Target, an ArnR1-like winged helix-turn-helix domain-containing protein: MIFEDLIGLLKKKGFKDTLFVLTKQPNNKVDKHTFYNELNKFSYYNSFFRVKDDLIKKGLIEIENSNKIKYIKLTKKGLDVYNKLDEINNLVKT

Starting binder, a nanobody (VHH): DVQLVESGGGLVQPGGSLRLSCVASGFTISDYEMGWVRQAPGKGLEWVSDINVKGLIYYADSVKGRFAISRDNAKNTLYLQMNRLKPEDTAVYYCARHSDFLDSSSEDGIDIAGQGTQVTVSS

Backbone model:
Amino acid sequence: MIFEDLIGLLKKKGFKDTLFVLTKQPNNKVDKHTFYNELNKFSYYNSFFRVKDDLIKKGLIEIENSNKIKYIKLTKKGLDVYNKLDEINNLVKT
Amino acid sequence: DVQLVESGGGLVQPGGSLRLSCVASGFTISDYEMGWVRQAPGKGLEWVSDINVKGLIYYADSVKGRFAISRDNAKNTLYLQMNRLKPEDTAVYYCARHSDFLDSSSEDGIDIAGQGTQVTVSS
Repeated sequence: MIFEDLIGLLKKKGFKDTLFVLTKQPNNKVDKHTFYNELNKFSYYNSFFRVKDDLIKKGLIEIENSNKIKYIKLTKKGLDVYNKLDEINNLVKT
Repeated sequence: DVQLVESGGGLVQPGGSLRLSCVASGFTISDYEMGWVRQAPGKGLEWVSDINVKGLIYYADSVKGRFAISRDNAKNTLYLQMNRLKPEDTAVYYCARHSDFLDSSSEDGIDIAGQGTQVTVSS
């Protein structure tokens, strides 16, 4: 199927929600409780957990543990993917 | 057999208070990050509060200053004191044992949750 991997990601609400939150954060990184608060504003707490493993496997996000604080970080690859999707979205707008 | 059982929900007027209880069996709650999540009608899960193994406490912005999480290790019980309740607090409340944030086996960040307890704040 054409674009099979991409379609699989785009179908999951948590994919876009996670990228949206992370791209708004300083250094594209945020602690998990601030991340939960951001998701509470417009999405669902569990939307992230349904995509977490896929995003890590594809190298789009990393989880960092520093001094018992867990952080979610958008990787360079993840930011590149986000920017390219934004470009495509702009091309298909009316 | 690992289990969480919530109780203490009910119907309450705006401005009222409720205290939710969550009794754990089959594991020691102080060994895990424990918390509360809730689900309003037609919505997904919303994170409410966590208490970690070190006893550090975190709240969602929507409940900060009104809700208080605590635990009683002797009774193996987690509590959520809910004060100044608002209609937007209406939800099913779930007690949850959180998975390790790095654990790939959990889809909701939650190892174990109970059946939930209904809180209805009617105006």

The site comprises target helix residues K32, H33, Y36, N37, N40, K41, Y45, N46, F48, F49, K52 and I56, strand residues I63, N65, K70 and I72, and loop residues Y44 and K68. The starting nanobody meets target H33, Y36, N40 and Y45 with framework residues V37 and L45 to W47, while its CDR3 loop reaches a hydrophobic patch around target F48, I63 and I72.

Numbering is sequential along each chain and follows no antibody scheme; residues belong to the binder unless assigned to the target. All structures and outcomes here are predictions from a structural model, plausible but not experimentally verified. Each mutant is made from, and compared with, the best design so far, called the incumbent.

The first mutant combines Y58F, just after CDR2, with G109R in CDR3. Y58 rests against target H33, and G109 grazes target Y45 and F49. The pair is predicted to be tolerated, and the starting design remains the incumbent. F58 keeps the histidine contact, suggesting that the hydroxyl is dispensable, while R109 finds no stable partner. Elsewhere, E33 gains a hydrogen bond to target H33, and CDR3 loses backbone hydrogen bonds to target K52.

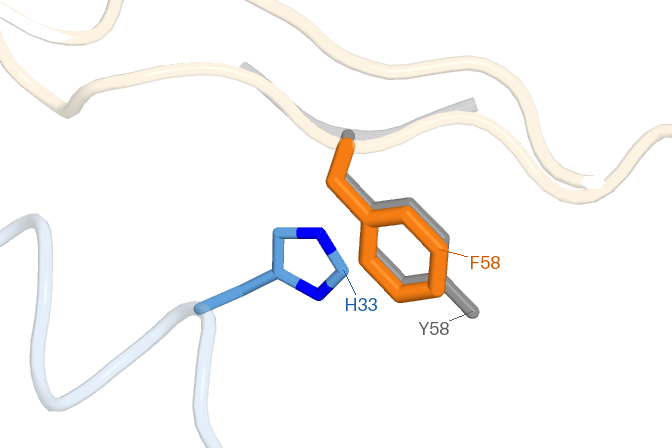
Y58F beside target H33, with the old side chain in gray, the new one in orange and the target in blue. In every panel, a dashed line is a polar contact in that particular model; only those that persist from model to model count as bonds in the text.

E107D and I110L are conservative substitutions in CDR3, where E107 forms a backbone-to-backbone hydrogen bond with target R50 and I110 brushes target Y45. By the model, this mutant is about as likely to bind as the incumbent, which stays. The shorter D107 lies against target R50 without that bond, and L110 remains peripheral. D108 exchanges its salt bridge to target R50 for a backbone hydrogen bond to target Y45.

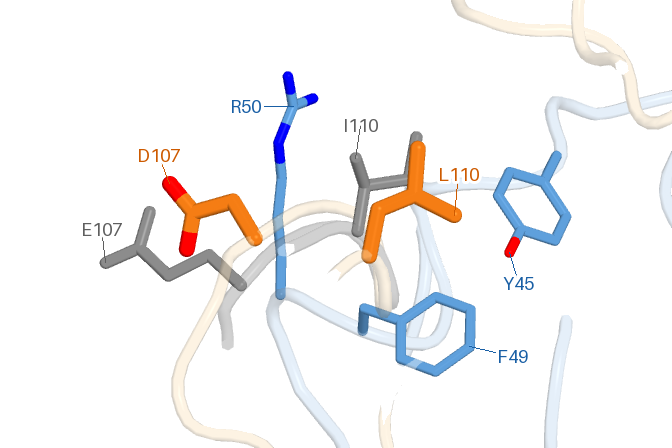
E107D and I110L with target Y45, F49 and R50.

D108S removes a CDR3 carboxylate that hydrogen-bonds to target N46 and pairs with target R50. The substitution is predicted to be tolerated and is not carried forward. Serine makes only glancing contact with target Y45, N46 and F49, so the aspartate's polar interactions probably contribute little net stability.

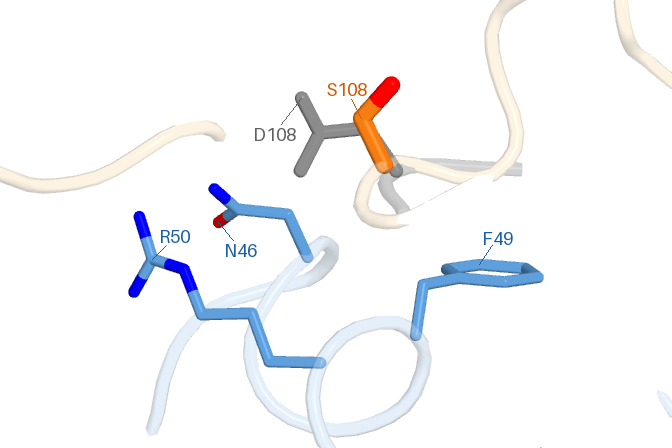
D108S with target N46, F49 and R50.

D108M replaces the same partner of target N46 and R50 with a flexible, nonpolar residue. The predicted effect is neutral, leaving the incumbent in place. M108 makes a backbone hydrogen bond to target Y45, while K43 settles against target Y44 and E107 against target R50. These contacts may offset whatever the carboxylate supplied.

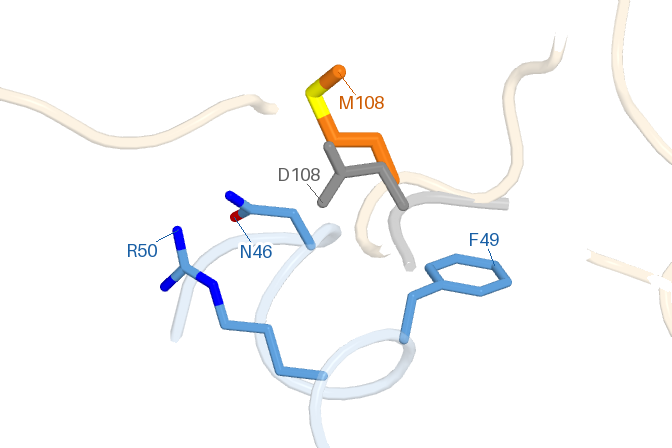
D108M with target N46, F49 and R50.

In CDR2, V53T introduces a hydroxyl where valine has no persistent contact with the target. It is predicted to be tolerated, without displacing the incumbent. T53 is equally unengaged, which probably explains the indifference. The salt bridge from D108 to target R50 disappears at no evident cost.

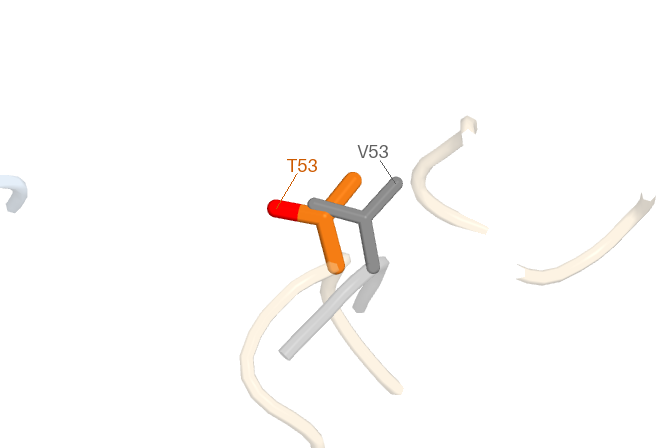
V53T, with no target residue near enough to be drawn.

D50Y and G109F introduce aromatic rings at the edge of CDR2 and in CDR3. D50 lies against target H33 and hydrogen-bonds to it, whereas G109 only skims target Y45 and F49. The mutant is far less likely to bind, by the model, and is discarded. It cannot be placed reliably on the target, so its contacts are uncertain. Loss of the histidine bond and crowding by either ring are possible causes that this pair cannot separate.

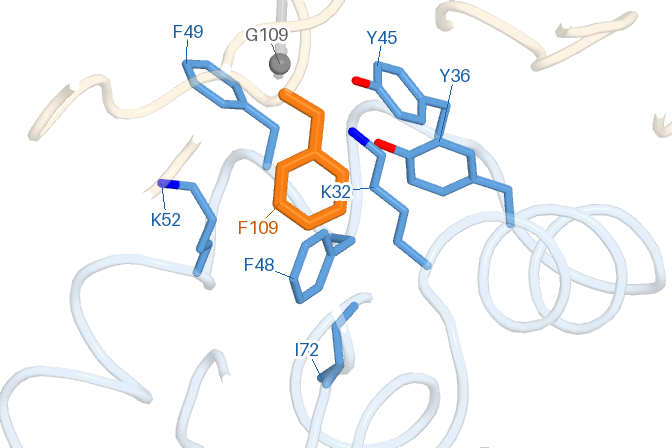
G109F with target K32, Y36, Y45, F48, F49, K52 and I72.

F101S and I110M both alter CDR3. F101 sits among target K32, Y36, F48, F49, I63, K70 and I72, with a backbone hydrogen bond to target K52; I110 lightly touches target Y45. Together they are predicted to be advantageous, and the mutant becomes the incumbent. S101 hydrogen-bonds to target Y36 and contacts target F49, while M110 has no steady partner. Neighboring L102 gains contact with target K32 and F48, suggesting that the loop rearranges to let leucine cover the patch vacated by phenylalanine. Neither substitution can be credited alone.

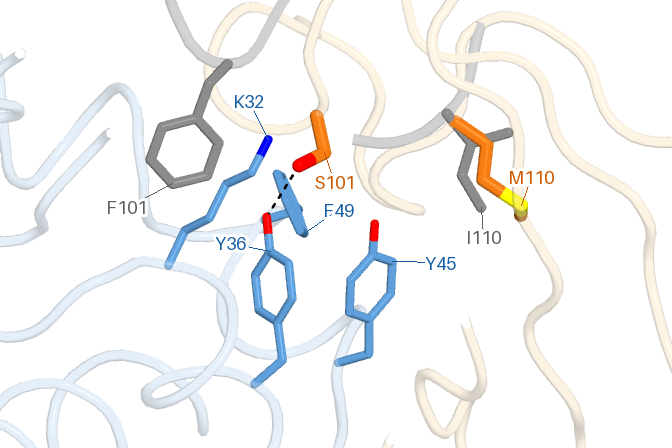
F101S and I110M with target K32, Y36, Y45 and F49, the old binder overlaid on the new pose.

L102V shortens that leucine, which now contacts target K32, F48, F49, I63, K70 and I72 and makes a backbone hydrogen bond to target K52. The substitution is predicted to be damaging and is dropped. The binder shifts, V102 ends up against target N65, and D103 loses a salt bridge to target K70. Valine, shorter and branched close to the backbone, probably cannot reach into the patch as leucine does.

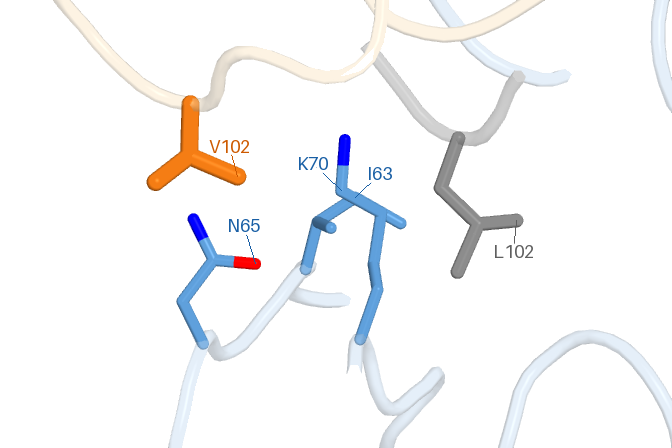
L102V with target I63, N65 and K70, the old binder overlaid on the new pose.

V53K puts a positive charge at the CDR2 position where valine lacks a stable target contact. The modelled likelihood of binding hardly changes, and the incumbent stands. Like threonine before it, lysine finds no lasting partner, consistent with a position outside the interface.

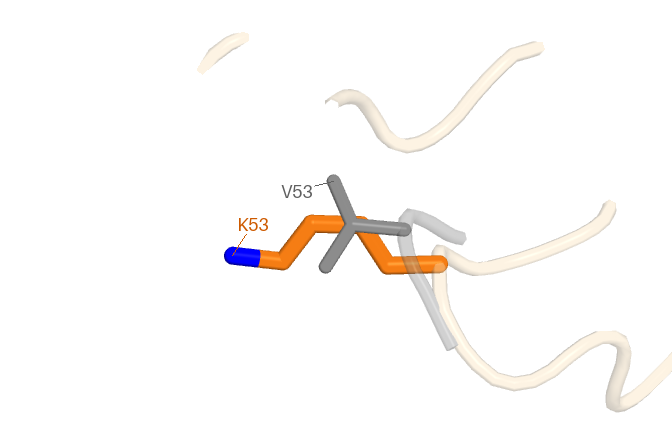
V53K, with no target residue within drawing range.

The next mutant carries S101D and D108S. S101 hydrogen-bonds to target Y36 and leans on target F49, while D108 now only grazes target Y45, N46 and F49. This combination is predicted to be tolerated and is not retained. D101 forms a salt bridge with target K70, but D100 and D103 lose theirs, so the lysine appears merely to change partners. S108 stays marginal.

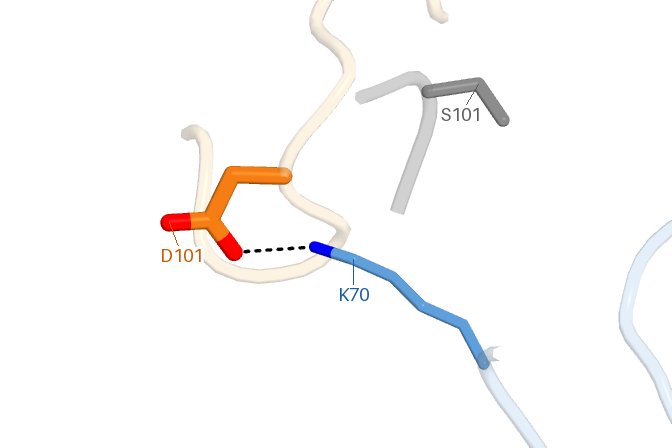
S101D with target K70, the old binder overlaid on the new pose.

K54E reverses a CDR2 charge that lies near the similarly charged target K68, and S105D adds an acid where CDR3 brushes target D53. By the model, the mutant is neither more nor less likely to bind, so the incumbent is kept. E54 rests against target K68 and forms a salt bridge, while D105 brings negative charge close to target D53. Relieving one repulsion while creating another may leave no net gain.

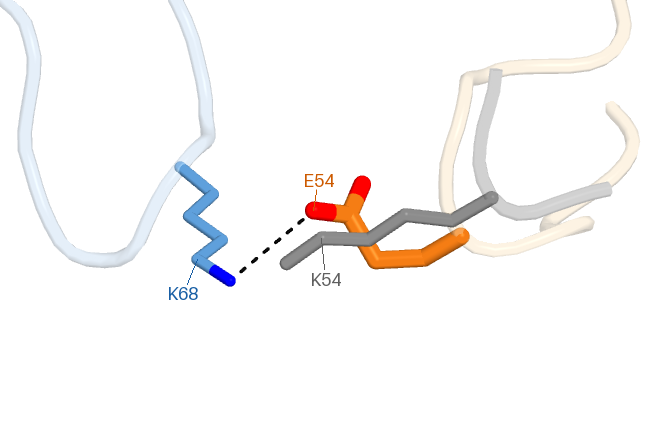
K54E with target K68.

E33D shortens the CDR1 acid that pairs with target K32, and S106T enlarges a CDR3 residue that skims target F49. The pair is predicted to be damaging and is set aside. D33 keeps the salt bridge and T106 hydrogen-bonds to target D53. However, L102 loses contact with target K32 and F48, and D100 trades its salt bridge to target K70 for a backbone hydrogen bond. Poorer coverage of the patch may be responsible, through either substitution.

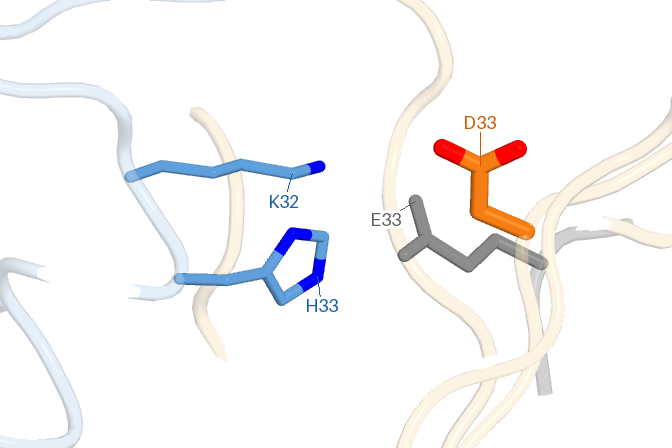
E33D with target K32 and H33.

Y58T removes the ring beside target H33, while D108F adds one where aspartate lightly touches target Y45, N46 and F49. The result is predicted to be severely damaging, and the incumbent holds. T58 hydrogen-bonds to target H33, and in a shifted pose F108 lies among target K32, Y36, F48, K52, I63 and I72. Meanwhile V37 and W47 leave target Y45, and D100 loses its salt bridge to target K70. Given such extensive new packing, the contacts do not readily explain so large a decline.

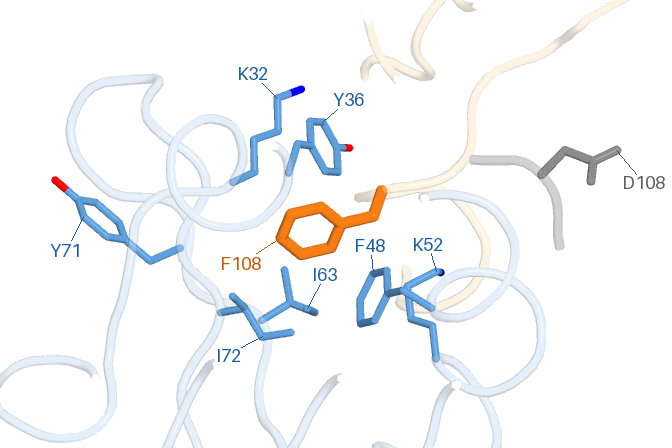
D108F with target K32, Y36, F48, K52, I63, Y71 and I72, the old binder overlaid on the new pose.

K54W replaces the lysine near target K68, and G109A adds a methyl group to a residue that now makes a backbone hydrogen bond to target Y45. Jointly they are predicted to be tolerated, and neither is adopted. W54 lies along target K68, and A109 meets target F49. As the pose moves, L102 withdraws from target K32, F48 and I63, perhaps compensated by new backbone hydrogen bonds from S104 to target N65 and from S106 to target K70.

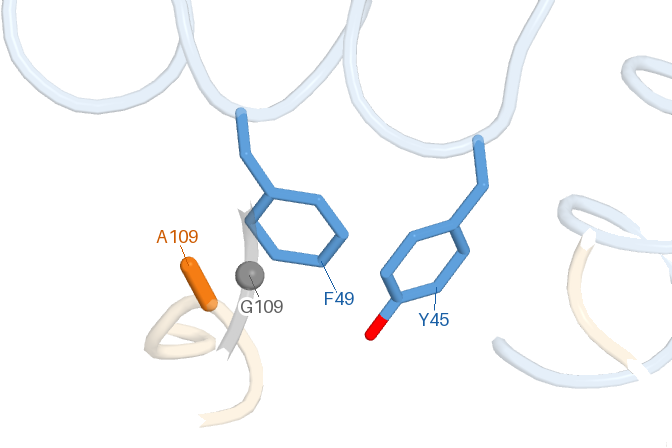
G109A with target Y45 and F49.

K54D changes only the lysine facing the positive charge of target K68. This mutant is more likely to bind, by the model, and takes over as the incumbent. D54 forms a salt bridge with target K68, although D61 loses its packing against target N37. Turning repulsion into attraction is the likely benefit, which supports, without proving, the idea that S105D masked a similar gain from K54E.

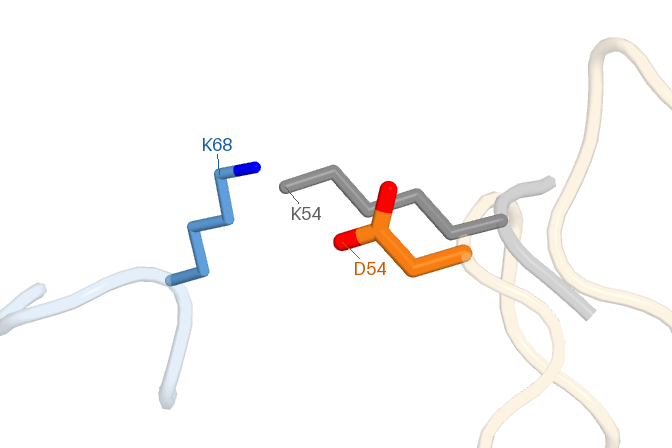
K54D with target K68.

L102S and E107D shorten side chains in CDR3. L102 covers the patch around target F48, I63 and I72, and E107 rests on target R50. The model makes this mutant less likely to bind, and it is not kept. The binder moves, neither new residue holds a target contact, and backbone hydrogen bonds from S104 to target K52 and from G109 to target Y45 are lost. Since E107D was tolerated in an earlier pair and L102V was damaging alone, removal of the leucine is the likelier cause.

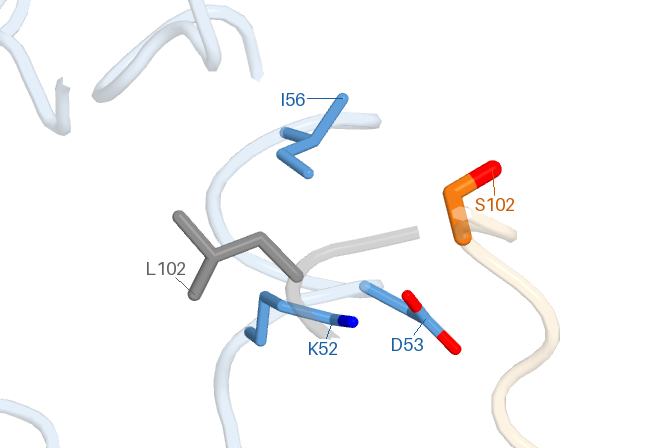
L102S with target K52, D53 and I56, the old binder overlaid on the new pose.

Y58H changes the ring against target H33, and G109Y replaces the glycine whose backbone bonds to target Y45. The combination is predicted to be damaging, so the incumbent remains. H58 preserves the histidine contact, and Y109 lies against target Y45 and F49. However, E33 loses its hydrogen bond to target H33, and L102 loses both its contact with target F49 and its backbone bond to target K52. Either substitution could be disturbing its neighbors at the interface.

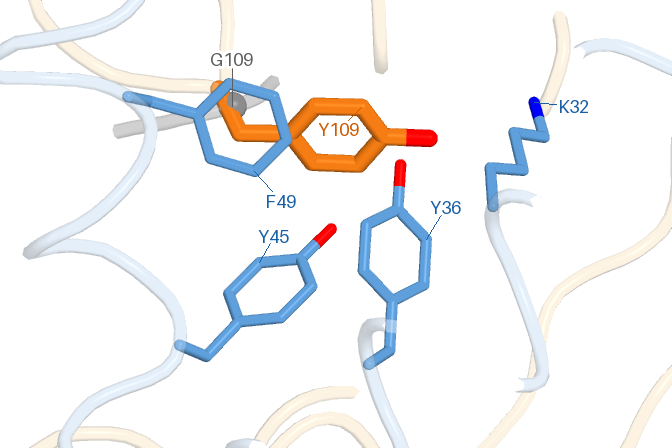
G109Y with target K32, Y36, Y45 and F49.

S104R and D108I make CDR3 less acidic. S104 has a backbone hydrogen bond to target K52, while D108 only skirts target Y45, N46 and F49. The pair is predicted to be advantageous and gives a new incumbent. In a shifted pose, I108 nestles against target F48, I63, K70 and I72 and takes over the backbone bond to target K52; R104 merely brushes target N65. W47 and D61 gain contacts with target N37 as V37 and W47 leave target Y45. An aliphatic side chain in the patch plausibly helps, although its effect is not isolated from that of S104R.

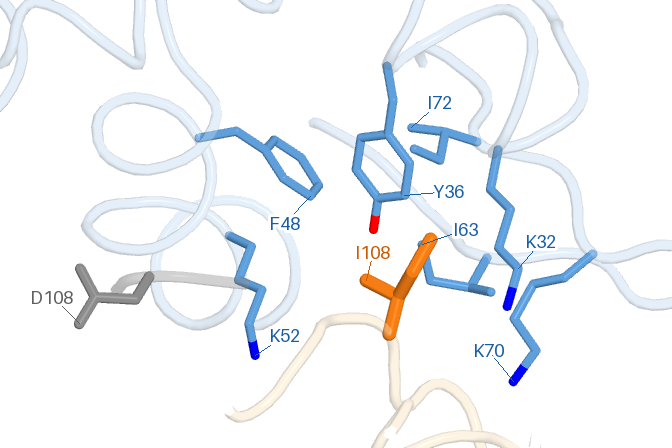
D108I with target K32, Y36, F48, K52, I63, K70 and I72, the old binder overlaid on the new pose.

G109E places an acid next to I108, where glycine makes faint contact with target Y36, Y45 and K52. By the model, the mutant is less likely to bind, and glycine is retained. E109 only grazes target F49. V37 and W47 return to target Y45, while hydrogen bonds from D61 to target N37 and from H98 to target K32 are lost. An unpaired carboxylate may suit this aromatic neighborhood poorly; arginine and alanine were tolerated here, though in double mutants of earlier incumbents.

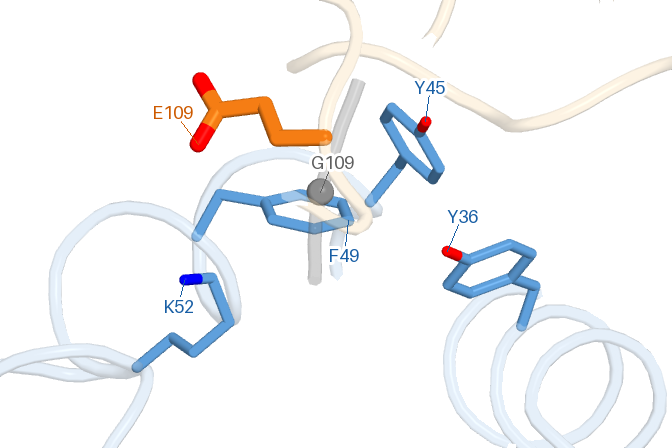
G109E with target Y36, Y45, F49 and K52.

The best design carries K54D, F101S, S104R, D108I and I110M. By the model, it is far more likely to bind than the starting nanobody, and its interface is predicted with confidence.

Final sequence: DVQLVESGGGLVQPGGSLRLSCVASGFTISDYEMGWVRQAPGKGLEWVSDINVDGLIYYADSVKGRFAISRDNAKNTLYLQMNRLKPEDTAVYYCARHSDSLDRSSEIGMDIAGQGTQVTVSS

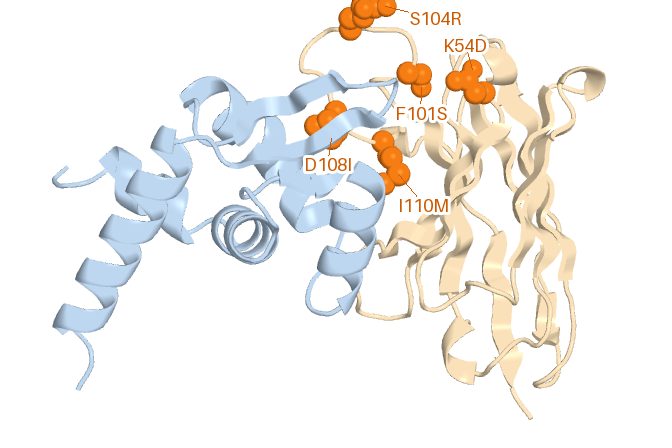
The final complex, with the target in pale blue, the binder in pale orange and side chains that differ from the start as orange spheres.

For this target, the predictions favor a sizable aliphatic side chain on the patch formed by target F48, I63, I72 and the stalk of K70, together with a backbone hydrogen bond to target K52. L102 fills that role in intermediate designs, and I108 fills it in the final one. They also favor acids opposite the target's lysines: E33 and D100 at target K32, D100 at target K70, and D54 at target K68, the only gain traced to a single substitution. Around target H33, the favored arrangement combines hydrogen bonds from E33 and D50 with the rings of W47 and Y58. L45 pairs its backbone with target Y45, D61 hydrogen-bonds to target N37, H98 engages target K32, and nonpolar M110 lies against target Y36 and Y45.

Position 53 appears permissive, and a salt bridge to target R50 seems unnecessary. The predictions argue against shrinking the residue on the hydrophobic patch unless a neighbor can replace it, and against glutamate at 109. Aromatic residues at 50, 108 or 109, threonine or histidine at 58, and E33D with S106T also warrant caution, although each was predicted to be damaging only as part of a pair.